The starting design was an antibody Fv directed at a DUF551 domain-containing protein.

Target sequence: MSQWIKCSEQMPDENAEQEVLACFKGGDISTLYYFEGRWDDAYGVVPIRQDVTHWMPLPDPPQE

Starting design: VH: EVQLVESGGGVVQPGRSLRLSCAASGFTFSSNNMHWVRQAPGRGLEWVAVILARGDTTHYVDSVKGRFTISRDNSKNTLYLQMNSLRAEDTAVYFCASTHISGDNLSEYWGQGTLVTVSS VL: DIQMTQSPSSLSASVGDRVTITCRASQSVSEIVNWYQQKPGKAPNLLIFAADVLQSGVPSRFSGSGSGTEFTLTISSLQPEDFAAYYCLQAFSGPITFGQGTRLEIK

All structures and effects on binding described here were computed by a model, and none was measured. Binder residues carry the prefix H: or L: and are numbered sequentially along each chain; target residues have no prefix.

The Fv sat around a target loop running from Asp41 to Gln50. H:Trp47, H:Val50, H:Leu52, H:His59 and L:Ile96 surrounded Tyr43, while H:Leu106 lay against Val45 and Pro47. H:Thr99 and L:Asn34 hydrogen-bonded to the backbone of Gly44 and Val45, respectively. L:Glu31 and L:Asp52 formed salt bridges with Arg49, and L:Phe92 rested on the strand residues Phe24, Asp28, Ile29 and Ser30.

With L:Ser28Val + L:Ile96Val included, the first mutant was predicted to track the starting design closely. L:Val28 gave up the serine's hydrogen bond to Asp28, while L:Val96, one carbon smaller than isoleucine, still lay against Tyr43. The hydrogen bond therefore seemed dispensable, but neither edit was kept.

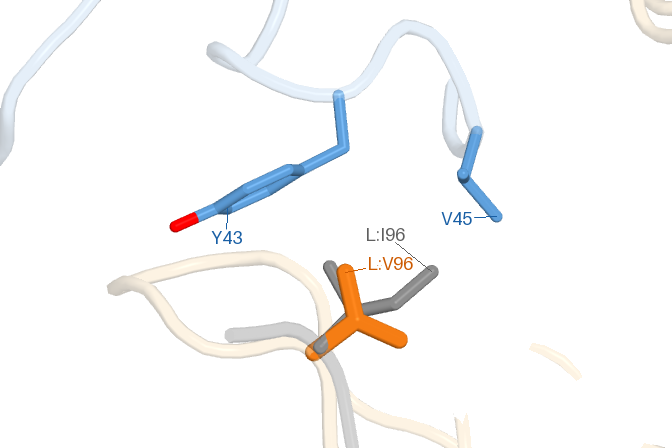
L:Ile96Val beside target Tyr43 and Val45, with the old side chain gray, the new one orange and target residues blue. Throughout, dashed lines are the polar contacts of just the one model drawn; the text goes by what most predictions agree on, which may be fewer bonds.

For L:Ser28Asp + L:Glu31Trp, the computed consequence was far weaker binding. L:Asp28 put a negative charge beside the target's own Asp28, and L:Trp31 stayed against Gln50 but could not form the salt bridge to Arg49. Added repulsion and lost attraction probably both contributed.

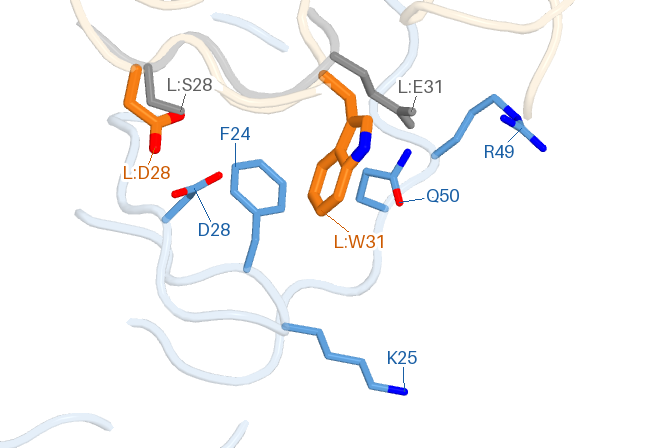
L:Glu31Trp and L:Ser28Asp with target Phe24, Lys25, Asp28, Arg49 and Gln50.

The mutant H:Leu52Val + L:Phe92Trp gave a predicted loss of affinity. The shorter H:Val52 still reached Tyr33 but no longer Tyr43. L:Trp92 reproduced the phenylalanine's contacts, so its larger ring found no new partner, and the hydrogen bond from L:Ser28 to Asp28 disappeared.

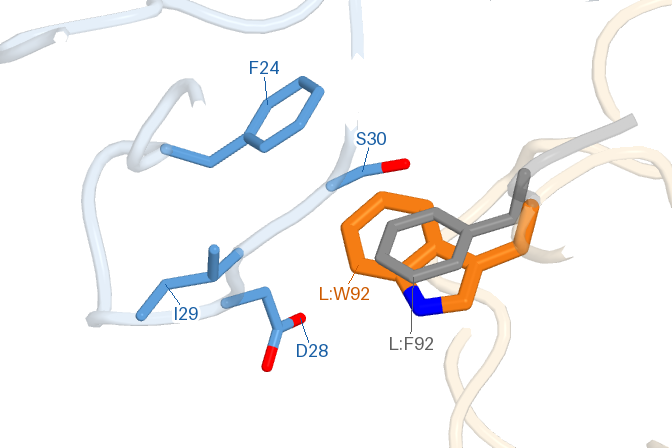
L:Phe92Trp with target Phe24, Asp28, Ile29 and Ser30.

When H:Asn105Ala + L:Asn34Phe was introduced, modelled binding declined sharply. H:105 only grazed Pro47 with either side chain. L:Phe34 pressed against Val45 and Val46 but lost the asparagine's hydrogen bond to the Val45 backbone. This was the likelier cause, since a hydrophobic ring cannot satisfy a backbone polar group.

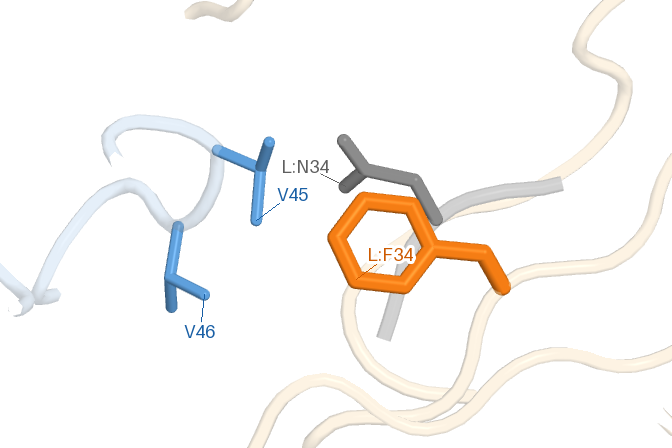
L:Asn34Phe with target Val45 and Val46.

The H:Asp56Glu + L:Ile96Asp mutant was expected to bind more weakly than the best design so far, still the starting one. H:Glu56 merely brushed Glu17. L:Asp96 remained against Tyr43 but brought a carboxylate close to Asp41, plausibly a poor exchange for a hydrophobic side chain.

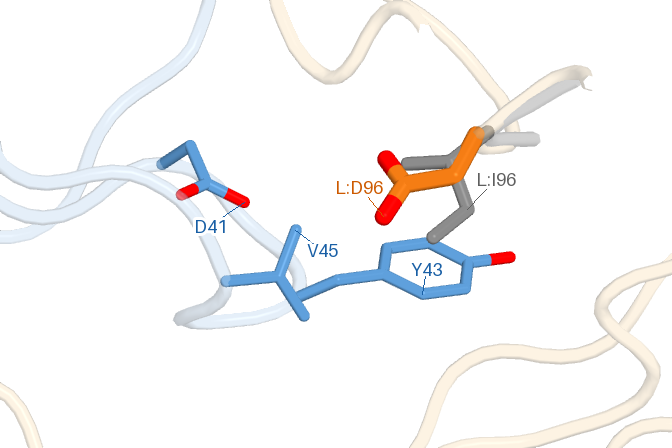
L:Ile96Asp with target Asp41, Tyr43 and Val45.

Carrying L:Glu31Trp + L:Ala91Leu, the binder was predicted to underperform the best design so far. L:Leu91 made fuller contact with Val45 and Val46 than alanine had, but L:Trp31 again removed a salt bridge to Arg49, and L:Ser30 lost its bond to Gln50. The added packing apparently did not compensate.

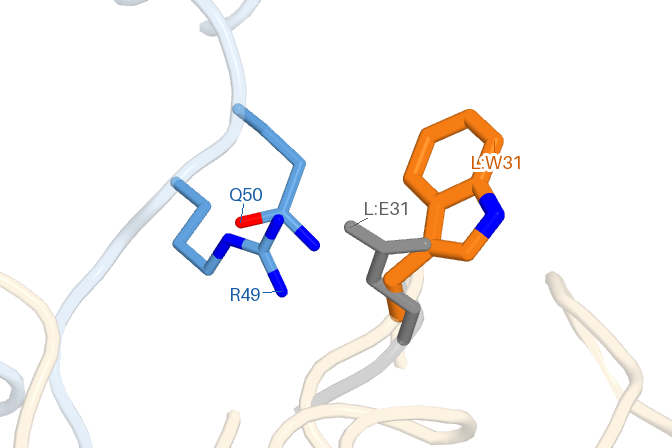
L:Glu31Trp with target Arg49 and Gln50.

The effect computed for L:Phe92Tyr + L:Ile96Thr was weaker binding. L:Tyr92 gained a hydrogen bond to the Ile29 backbone but stopped packing against Asp28 and Ile29. L:Thr96 still touched Tyr43 with a more polar side chain. Both sites may prefer nonpolar contact, though the pair did not separate their effects.

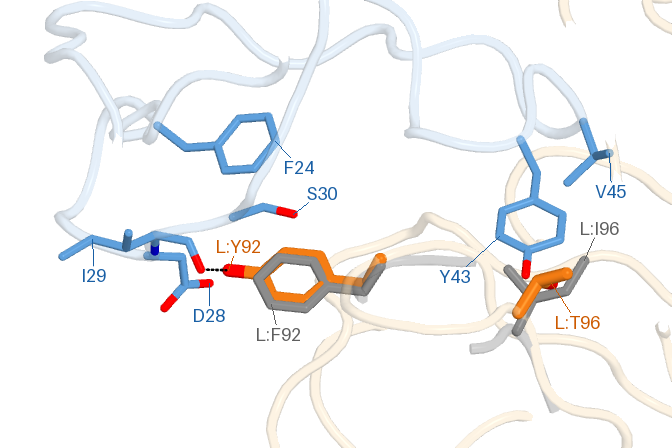
L:Phe92Tyr and L:Ile96Thr with target Phe24, Asp28, Ile29, Ser30, Tyr43 and Val45.

H:Asp56Ser + L:Leu89Arg led to a large loss of predicted affinity. H:Ser56 hardly met the target. L:Arg89 pressed on Val45, which leucine had only skimmed, while H:Trp47 lost Val45 and H:Val50 lost Tyr43. A long, charged side chain with no acidic partner probably disturbed this hydrophobic center.

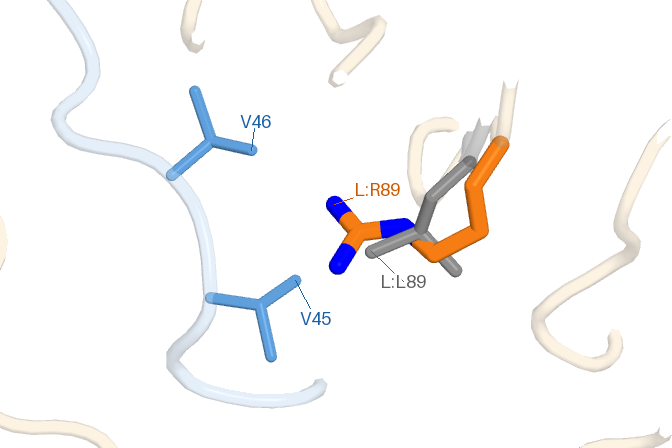
L:Leu89Arg with target Val45 and Val46.

Once H:His35Leu + H:His59Met was introduced, predicted binding declined. H:Leu35 settled against Val45, and H:Met59 stayed on Tyr43 without the histidine's hydrogen bond to the Ala42 backbone. The contacts of H:Trp47 with Val45 and H:Val50 with Tyr43 were lost again, suggesting that the more hydrophobic pocket fitted less well.

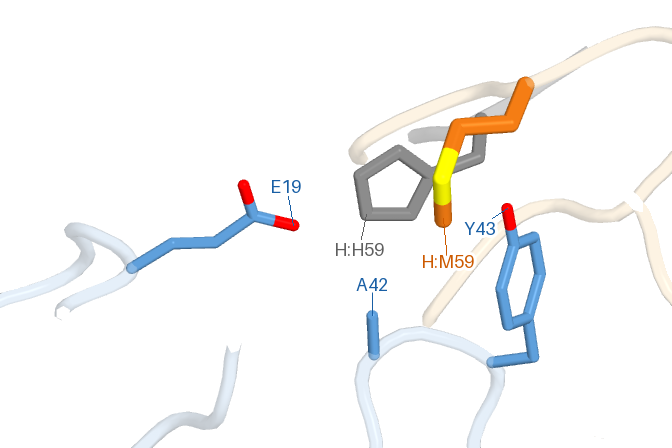
H:His59Met with target Glu19, Ala42 and Tyr43.

The L:Ser30Ala + L:Glu31Ile mutant was expected to bind less well than the best design so far. L:Ala30 lost the serine's hydrogen bond to Gln50, although L:Ile31 made one through its backbone. The salt bridge from L:31 to Arg49 was gone, as was the backbone bond from L:Ala50 to that arginine. Every mutant that replaced L:Glu31 had fared worse, which pointed to its charge.

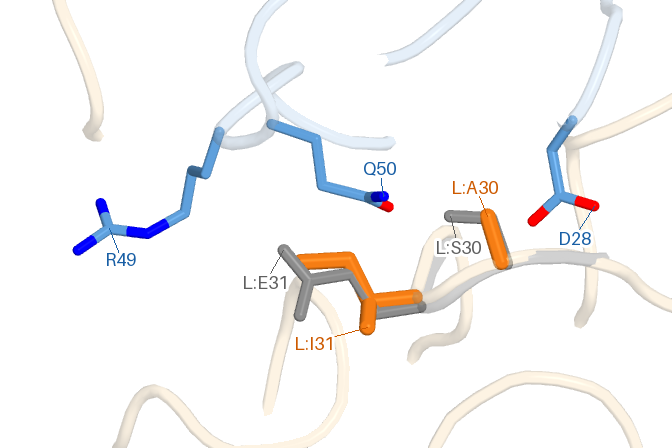
L:Glu31Ile and L:Ser30Ala with target Asp28, Arg49 and Gln50.

With H:Asp56Glu + H:His59Asp in place, the binder was predicted to fall behind the best design so far. H:Glu56 made no lasting contact. H:Asp59 traded the bond to the Ala42 backbone for one to Tyr43. An acid may be unwelcome on this side of the target, which also carries Glu19, but the contacts gave no clear explanation.

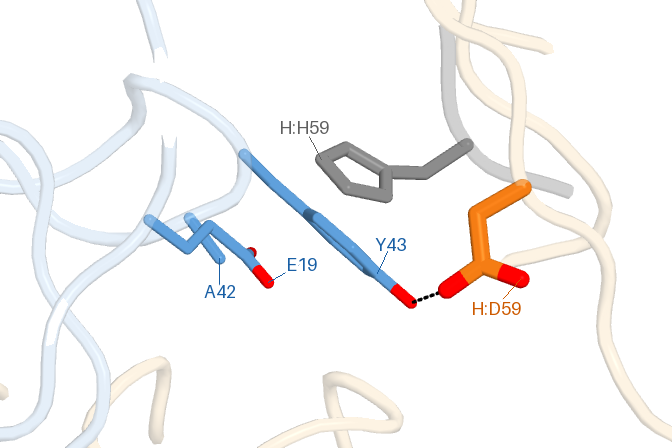
H:His59Asp with target Glu19, Ala42 and Tyr43.

For L:Ser30Gly + L:Gly94Ser, the computed consequence was stronger binding, and this became the best design so far. L:Gly30 gave up the hydrogen bond to Gln50, and L:Ser94 only brushed Tyr43. Elsewhere, H:His35 closed in on Tyr43 and H:His59 bonded to Glu19. The edited residues' own contacts did not explain the gain; moving a glycine from one loop to another may have changed how the Fv settled.

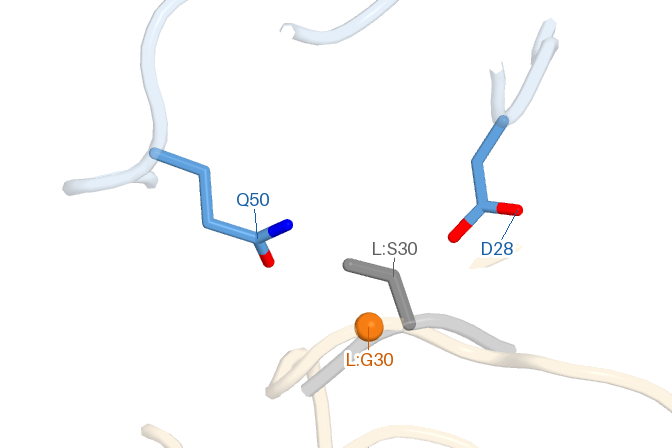
L:Ser30Gly with target Asp28 and Gln50.

On that new background, H:Asp104Glu + H:Leu106Arg gave a predicted loss of affinity. H:Asp104 had by then only light contact with Pro47 and Arg49, and glutamate kept none. H:Arg106 stayed on Pro47 but replaced leucine's packing on Val45 with a hydrogen bond to its backbone. Charge again seemed a poor match for this nonpolar stretch.

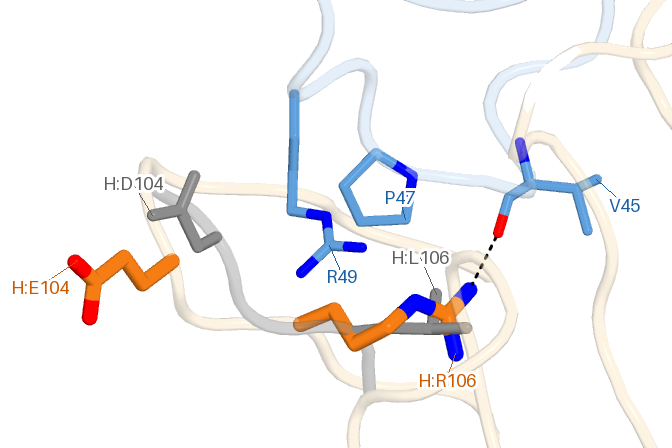
H:Leu106Arg and H:Asp104Glu with target Val45, Pro47 and Arg49.

When H:Leu52Lys + H:Asp104Phe was introduced, modelled binding improved, and both edits were carried forward. H:Leu52 had been touching only Tyr43, whereas lysine lay along Tyr33 and Ala42, bonded to the Ala42 backbone and formed a salt bridge with Glu19. H:Phe104 spread across Pro47, Ile48 and Arg49, where aspartate had done little. Both looked well matched, one to an acidic edge and the other to a broad packing surface, though their shares of the gain were unknown.

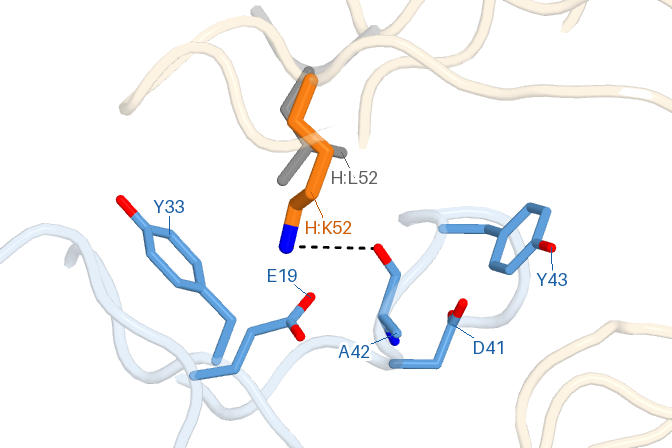
H:Leu52Lys with target Glu19, Tyr33, Asp41, Ala42 and Tyr43.

The H:Thr99Ala + L:Ala91Asn mutant was expected to bind far more weakly than the best design so far. The model could not place it reliably, so its contacts were unknown. Alanine lacks the hydroxyl with which H:Thr99 could bond to the Gly44 backbone, and asparagine put a larger, polar group where L:Ala91 had fitted against Asp41 and Val46. Either could have unseated the loop.

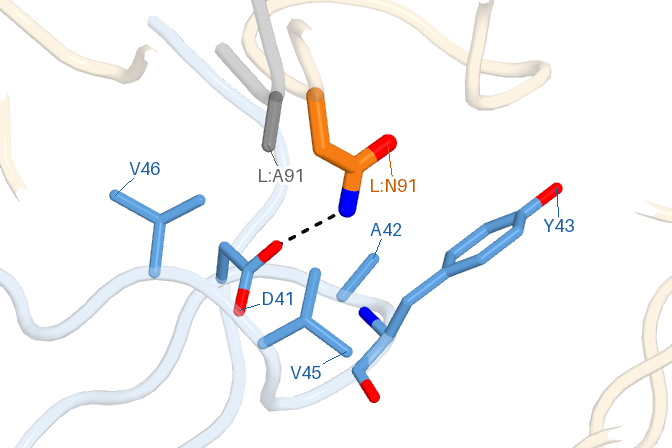
L:Ala91Asn with target Asp41, Ala42, Tyr43, Val45 and Val46.

With H:Phe104Leu + L:Phe49Leu included, the binder was predicted to underperform the best design so far. H:Leu104 kept Arg49 but lost Pro47 and Ile48. L:Leu49 still touched Pro47, while H:Leu106 no longer did. Flat aromatic rings often pack well on proline, and the leucines appeared to cover it less completely.

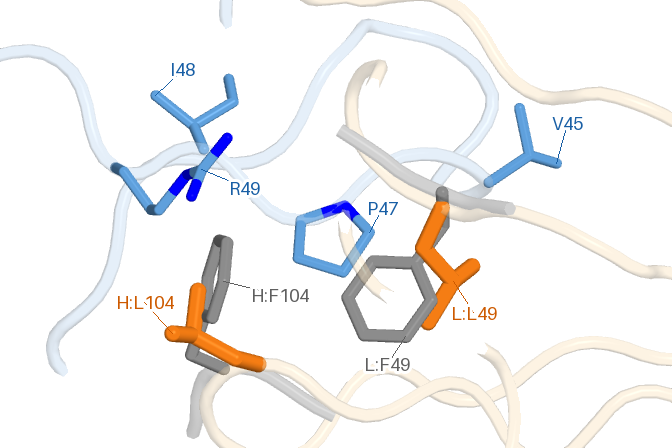
H:Phe104Leu and L:Phe49Leu with target Val45, Pro47, Ile48 and Arg49.

The best design overall combined L:Ser30Gly + L:Gly94Ser with H:Leu52Lys + H:Asp104Phe. It was predicted to bind far better than the starting design, with a confidently modelled interface.

Final design: VH: EVQLVESGGGVVQPGRSLRLSCAASGFTFSSNNMHWVRQAPGRGLEWVAVIKARGDTTHYVDSVKGRFTISRDNSKNTLYLQMNSLRAEDTAVYFCASTHISGFNLSEYWGQGTLVTVSS VL: DIQMTQSPSSLSASVGDRVTITCRASQSVGEIVNWYQQKPGKAPNLLIFAADVLQSGVPSRFSGSGSGTEFTLTISSLQPEDFAAYYCLQAFSSPITFGQGTRLEIK

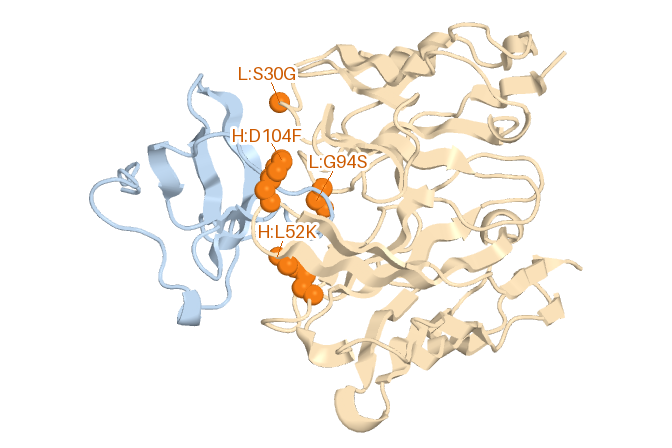
The whole final complex, with the target pale blue, the binder pale orange and side chains that differ from the start as orange spheres.

The predictions favored a binder that enclosed the target loop from Tyr43 to Pro47 in nonpolar side chains while satisfying its backbone. H:Trp47, H:Val50, H:Leu106 and L:Ile96 supplied the packing, and H:Thr99 and L:Asn34 the hydrogen bonds. Phenylalanine was preferred at H:104 and L:49 around Pro47, and at L:92 on the strand surface. Charges suited the edges, with acids at L:31 and L:52 facing Arg49 and lysine at H:52 reaching Glu19. The favored design also had histidine at H:59 and alanine at L:91, whereas the side-chain hydrogen bonds of L:Ser28 and L:Ser30 appeared expendable.

The predictions argued against acids beside Asp28 or Asp41, arginine against Val45, and trading the L:Glu31 salt bridge or the L:Asn34 hydrogen bond for hydrophobic bulk. Because every mutant carried two edits, these preferences for individual positions remained inferences.